Client: Which surface of the target does this binder cover?

Consultant: A patch of helices and loops on 3-deoxy-D-manno-octulosonate 8-phosphate phosphatase from a Flavobacteriales bacterium, mixing charged and aromatic side chains. All structures and binding effects here are computed, with no measurements behind them.

Client: The target sequence is MSYLDLFGSIKALVFDVDGVLTNGQVVLLPDGQQMRQMHSKDGYALQLAVKKGYHVCIITGGNSVQVKERLTALGITDIYLKSSHKDEAMSDFMFSHDLKSEEIMYMGDDIPDIAAMQMISLPTCPSDASPEIKAICQFVSKKNGGEGCVRDIIEQIMRSHEKWYNHEQNLDNLAEFTW

The starting 73-residue minibinder is HPMTFDELVEAYRNAPEEERHRLQREAEQVAEDSPDAGADIDRLMAALRQVYSPDSEPGQHYAQRLRRLRAAQ

Computed backbone of the complex, before any changes:
């Protein structure tokens, strides 16, 4: 089964933060804050997916208030911080929304993602993911982490569902987006 | 401004079922950052027992999750 055949049943989109929504670099500030950069095109895609009824979930080992606030502003409510065992967060997310493994896409980039990625049928990664992650993925984005890989997979899935772009509908809905 | 732990637990007790998962996850995160995380997790467990039968599938699932979180404190 090609990854294109796997898109049809997807109802949920799960992402890591560092190395997926970001490029993995963290700026260590003198006050102990850890600054990250996120791509605005990923923000549009995440927000649209939420508005179109997908279950969007974030699972991260990090504990950034600013990351949580940004993702919450996009409409994402399933945010798991401080997740040292990402498979436990995945189990909770799947139970709470009655999701099956074939209904979930997970994008991860490194070894801590493996346990969660093995629980689902559509593991994906950015172009610069570790070799161990690429070896288990059904889809590898041409975009690096933090450089649009999240939009890349969201857009491809949503286009296959005919939910990505409808000229009249998308123009009417722009006022509902936060930036 | 973010809700306090007490506000989250009260909202959780009064929430319709479709909102309880989100409120529990938020309460867990606030409890984990609390100076008395163990006590806050125990209080959240008590609230869970008020809204779910211990024999129910959601009651068992969420209780197991809280027990794992409590053990990590």
């Amino acid at each position: 089964m090609s990854y294109l055949d796997l898109f049809g049943s997807i109802k949920a989109l799960v992402f890591d933060v560092d190395g997926v929504l970001t490029n993995g670099q963290v700026v260590l500030l003198p006050d102990g804050q850890q600054m990250r950069q996120m791509h605005s095109k990923d923000g549009y895609a995440l927000q649209l997916a939420v508005k179109k009824g997908y279950h969007v979930c974030i699972i991260t080992g990090g504990n950034s208030v600013q990351v949580k606030e940004r993702l919450t502003a996009l409409g994402i409510t399933d945010i798991y911080l401080k997740s040292s065992h990402k498979d436990e967060a995945m189990s909770d997310f799947m139970f709470s929304h009655d999701l099956k493994s074939e209904e979930i896409m997970y994008m991860g980039d490194d070894i801590p993602d493996i346990a969660a990625m093995q629980m689902i049928s559509l593991p994906t990664c950015p172009s610069d993911a570790s070799p161990e992650i690429k070896a288990i993925c059904q889809f590898v984005s041409k975009k690096n982490g933090g450089e649009g890989c999240v939009r890349d997979i969201i857009e491809q899935i949503m286009r296959s569902h005919e939910k990505w772009y409808n000229h009249e509908q998308n123009l009417d809905n722009l006022a509902e987006f936060t930036w | 401004h973010p809700m306090t732990f007490d506000e989250l637990v009260e909202a959780y007790r009064n929430a319709p079922e479709e909102e309880r998962h989100r409120l529990q996850r938020e309460a867990e995160q606030v409890a984990e950052d609390s100076p008395d995380a163990g006590a806050d997790i125990d209080r959240l467990m008590a609230a869970l027992r008020q809204v779910y039968s211990p024999d129910s599938e959601p009651g068992q699932h969420y209780a197991q999750r809280l027990r794992r979180l409590r053990a990590a404190q």

How do they meet?

Consultant: Binder helix 2 runs along the target's T77–K82 loop and reaches its K68. Binder helix 4 lies against the target helix bearing E88, D92, F95 and S96.

Client: Take H21->P in helix 2. The histidine hydrogen-bonds to the target's Y80, D92 and S96.

Consultant: This variant underperforms the starting design in silico. Proline only grazes S96, and although binder R25 picks up Y80 and D92, that apparently cannot compensate. Proline has no side-chain hydrogen-bonding groups and may also strain the helix.

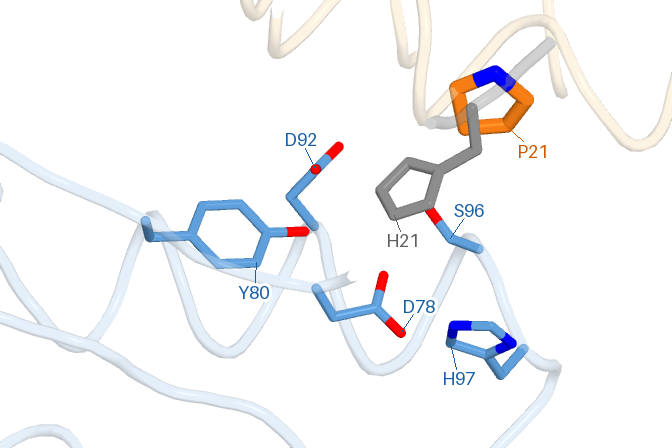
H21->P near target Y80, D92 and S96, with the old side chain gray, the new one orange and target residues blue. Here and below, any dashes link polar atoms that lie close in one sampled model; the text follows the consensus of the predictions, so the two can differ.

Client: What about R68->L in helix 4, where the arginine forms a salt bridge with target E88?

Consultant: Predicted affinity is essentially unchanged, so the parent sequence stays. Leucine still rests against E88, suggesting that the charge pair adds little.

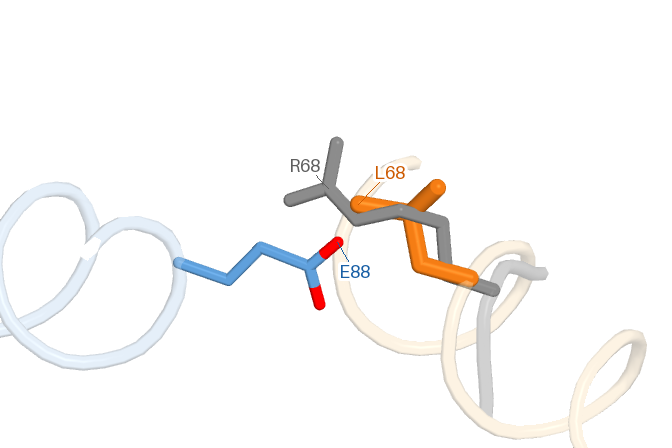
R68->L beside target E88.

Client: And Y62->H? This helix 4 tyrosine lies against target F95 and hydrogen-bonds to S96.

Consultant: That makes a far poorer predicted binder. Histidine holds no steady contact with the target, probably being too short to stand in for the ring and its hydroxyl.

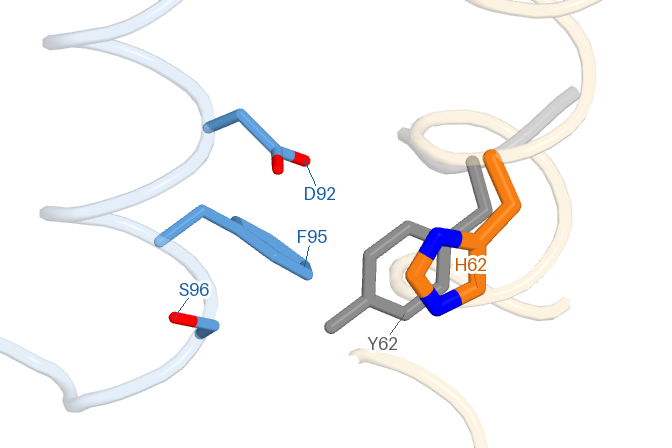
Y62->H near target D92, F95 and S96.

Client: Consider E57->K/R65->I in helix 4. E57 touches target F95, and R65 pairs with target D92.

Consultant: Predicted affinity falls sharply, and the binder cannot be placed reliably. Isoleucine cannot form the salt bridge, a plausible cause, but the charge reversal at 57 may also contribute.

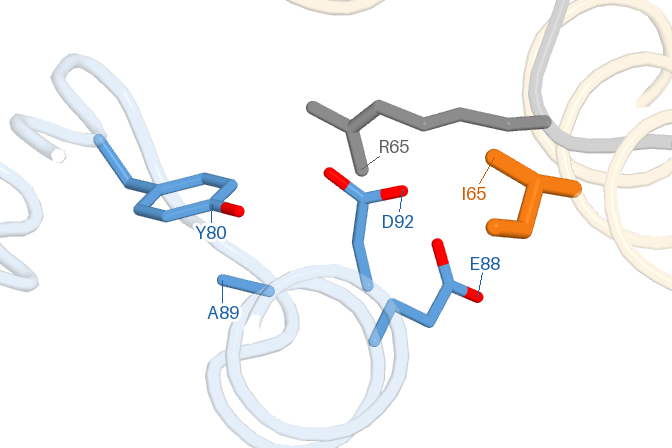
R65->I near target Y80, E88, A89 and D92.

Client: How about R25->M/Q29->N in helix 2? R25 pairs with target D78, touches Y80 and bonds to the T77 backbone. Q29 bonds to target K68 and the I79 backbone, and touches L81.

Consultant: The pair outperforms the parent sequence in silico and replaces it. M25 lies across target D78, I79 and Y80, while N29 makes only light contacts. Binder E32 gains a salt bridge to target K82. Methionine's flexible, nonpolar chain may suit this loop, but neither mutation can be credited alone.

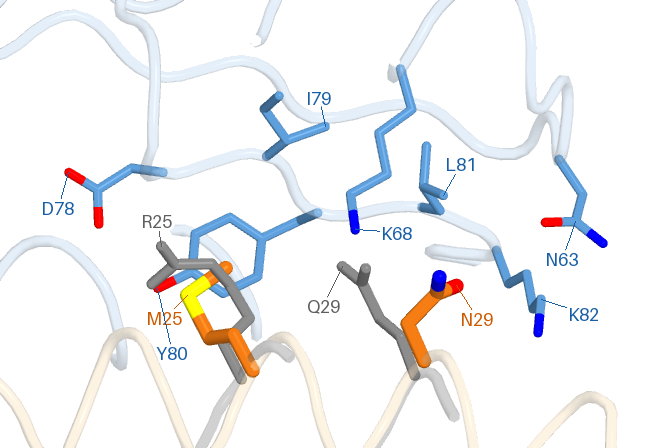
R25->M/Q29->N near target K68, D78, I79, Y80, L81 and K82.

Client: On that background, what does R65->K do? The arginine now touches target Y80 as well as pairing with D92.

Consultant: It is expected neither to help nor to hurt, and R65 stays. Lysine gives up Y80 but keeps the D92 salt bridge, so positive charge seems to be what counts.

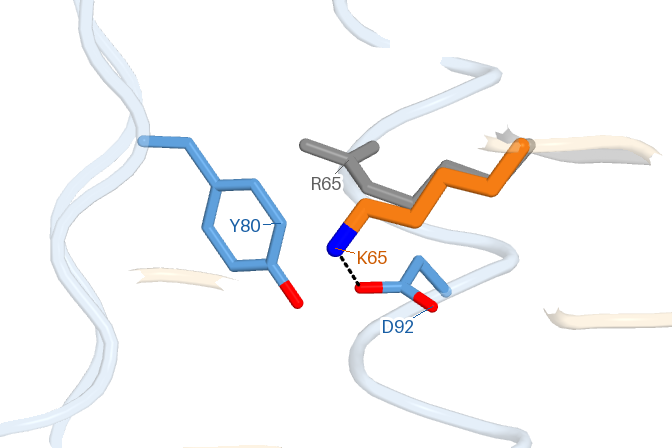
R65->K beside target Y80 and D92.

Client: Then E57->K/P58->L? Both original residues sit against target F95 from helix 4.

Consultant: In silico, this variant underperforms badly. L58 still meets F95, but K57 hardly does, and binder Y62 loses its contact with that ring. The fit around F95 may be disturbed. Both variants carrying E57->K fare poorly, though neither isolates it.

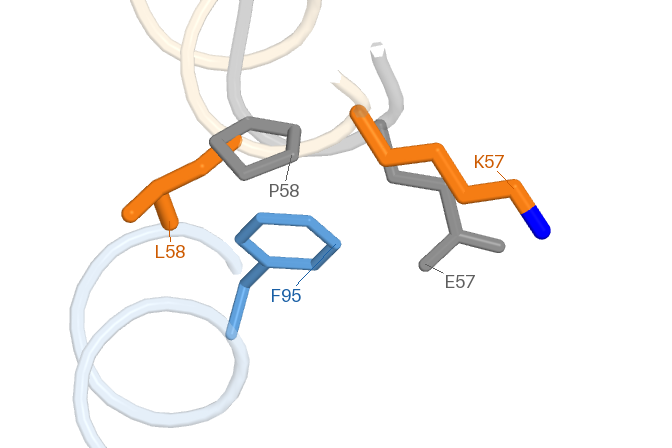
E57->K/P58->L around target F95.

Client: What of H61->Y? This helix 4 histidine hydrogen-bonds to target D92 and touches F95.

Consultant: It is expected to hurt greatly, and no dependable binding arrangement emerges. Tyrosine may be too long to fit beside F95 while bonding to D92.

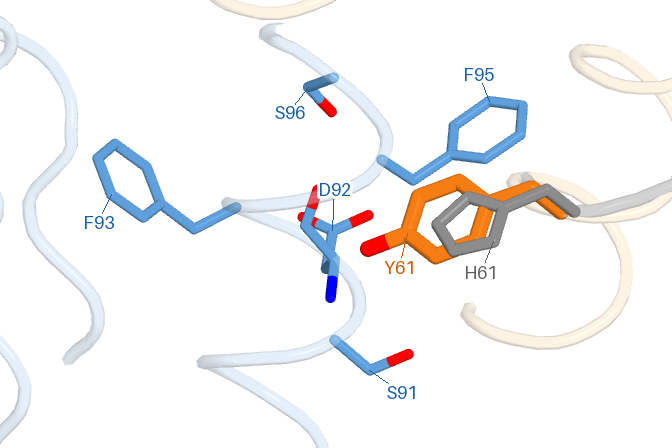
H61->Y laid onto the earlier design's pose, near target S91, D92, F95 and S96.

Client: Suppose they are combined as H21->M/H61->Y. Both histidines bond to target D92, and H21 also to Y80 and S96.

Consultant: The result is a much poorer predicted binder, with an uncertain position on the target. H61->Y does that alone, so little can be learned about methionine at 21.

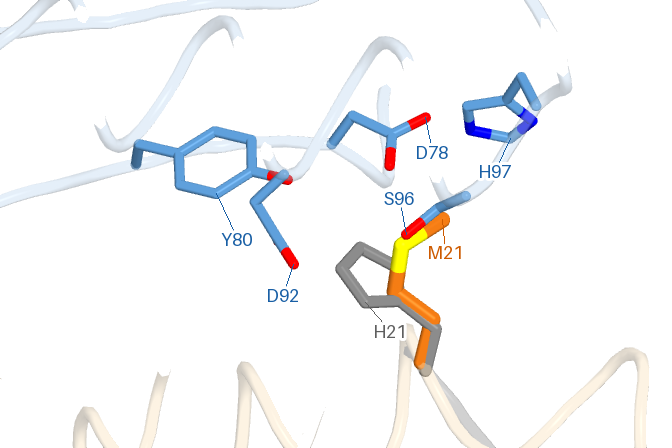
H21->M laid onto the earlier design's pose, near target Y80, D92 and S96.

Client: What happens with E32->R, at the helix 2 glutamate paired with target K82?

Consultant: Predicted affinity drops steeply. Arginine still touches K82 and bonds to the target's L81 backbone, but like charges now replace the salt bridge, the likely cost.

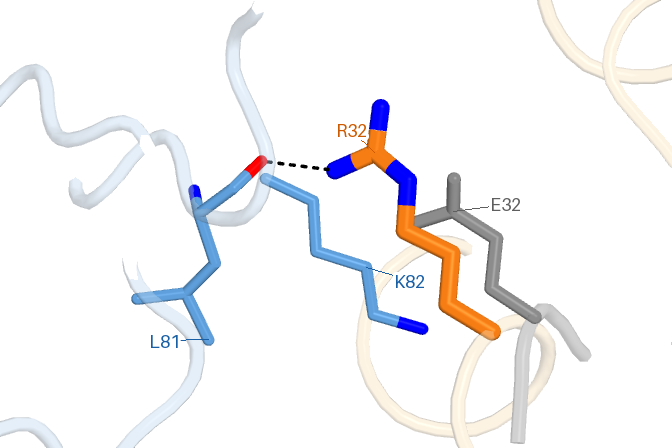
E32->R beside target L81 and K82.

Client: And D33->E/R68->K? D33, in helix 2, pairs with target K82, and R68 with target E88.

Consultant: The variant falls far short of the parent sequence in silico, with no trustworthy placement. Both charges are preserved, so the cause is unclear. Since position 68 tolerates leucine, the extra length at 33 is a tentative suspect.

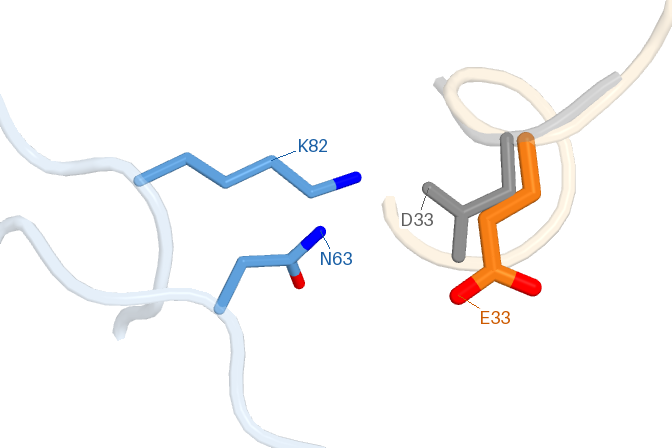
D33->E laid onto the earlier design's pose, near target N63 and K82.

Client: Take H61->R/R65->K. Both original residues engage target D92, with H61 also touching F95 and R65 touching Y80.

Consultant: Together they are expected to hurt severely, and the docking becomes unreliable. R65->K alone is neutral, which points toward H61->R. As with tyrosine, a longer side chain may not fit there.

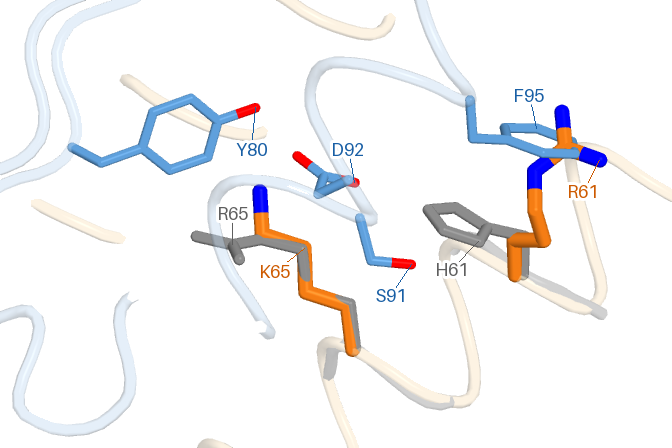
H61->R/R65->K laid onto the earlier design's pose, near target Y80, D92 and F95.

Client: How does Y62->E/R68->K fare? Y62 meets target F95 and S96, and R68 meets target E88.

Consultant: Predicted affinity falls a long way, leaving the binding mode unresolved. Glutamate offers F95 no ring and brings negative charge near target D92. That fits the histidine result at 62, though R68->K may share responsibility.

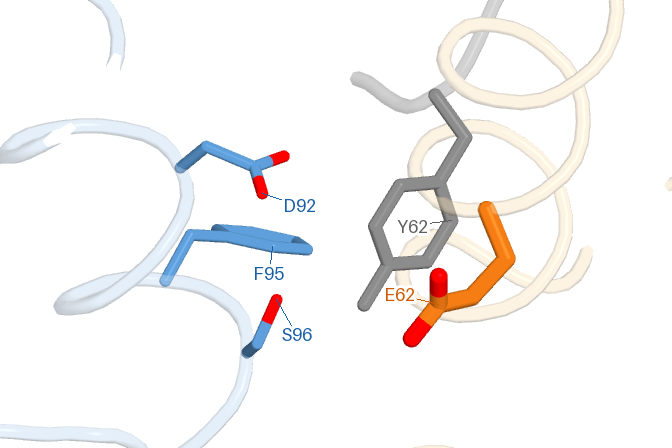
Y62->E near target D92, F95 and S96.

Client: What about R22->Y in helix 2, where the arginine leans on target T77?

Consultant: It gives a better predicted binder and becomes the parent sequence. Tyrosine also rests on T77, while binder H21 trades its bonds to target Y80 and D92 for one to D78. A rigid ring may cover T77 better, but the contacts do not settle the reason.

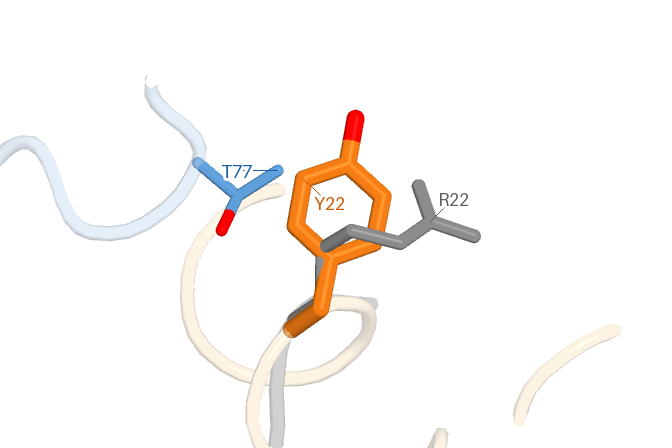
R22->Y beside target T77.

Client: And M25->G/E32->R? M25 covers target D78, I79 and Y80, and E32 pairs with target K82.

Consultant: This underperforms by a wide margin in silico, and no convincing complex forms. Glycine removes the side chain and may loosen the helix, but E32->R is already very costly alone, so glycine's share is unknown.

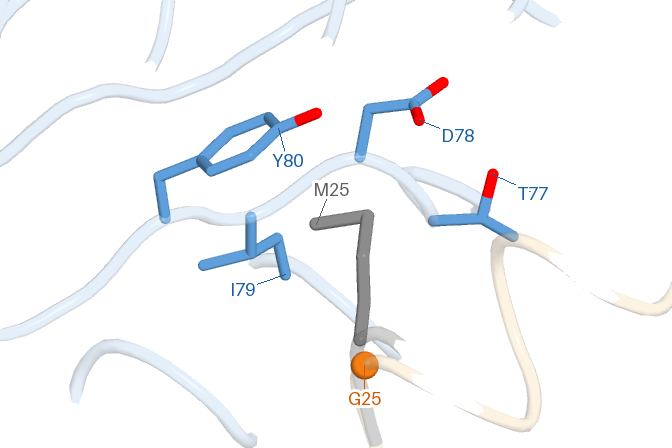
M25->G near target T77, D78, I79 and Y80.

Client: Which design comes out best overall?

Consultant: The one carrying R22->Y/R25->M/Q29->N, a far better predicted binder than the start, with a confidently modelled interface. Its sequence is HPMTFDELVEAYRNAPEEERHYLQMEAENVAEDSPDAGADIDRLMAALRQVYSPDSEPGQHYAQRLRRLRAAQ

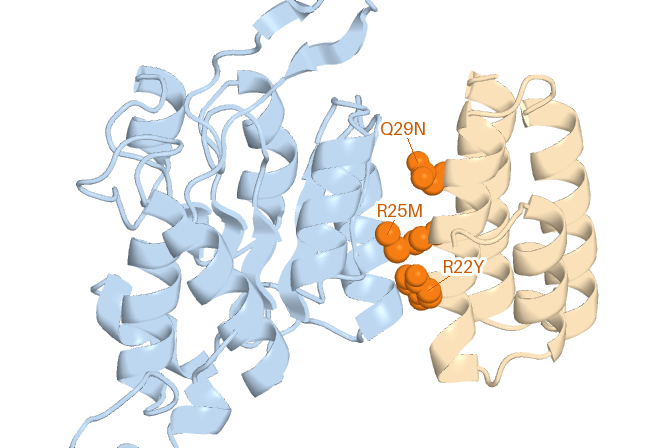
The whole final complex, with the target pale blue, the binder pale orange and side chains that differ from the start as orange spheres.

Client: So what does this target want from a binder?

Consultant: Along helix 2, the predictions favor tyrosine at 22 over target T77, and methionine at 25 across D78 to Y80, together with asparagine at 29. They favor keeping H21 to hydrogen-bond with target S96, and the acids E32 and D33 beside target K82, which N29 also bonds to. Binder E26 pairs with target K68 but is untested.

On helix 4, they favor H61 and Y62 against target F95, bonding to D92 and S96 respectively, with E57 and P58 left alongside. Position 65 appears to want arginine or lysine for target D92, whereas 68 can do without its charge. The predictions argue against proline at 21, positive charge at 32, longer side chains at 61 and shorter ones at 62.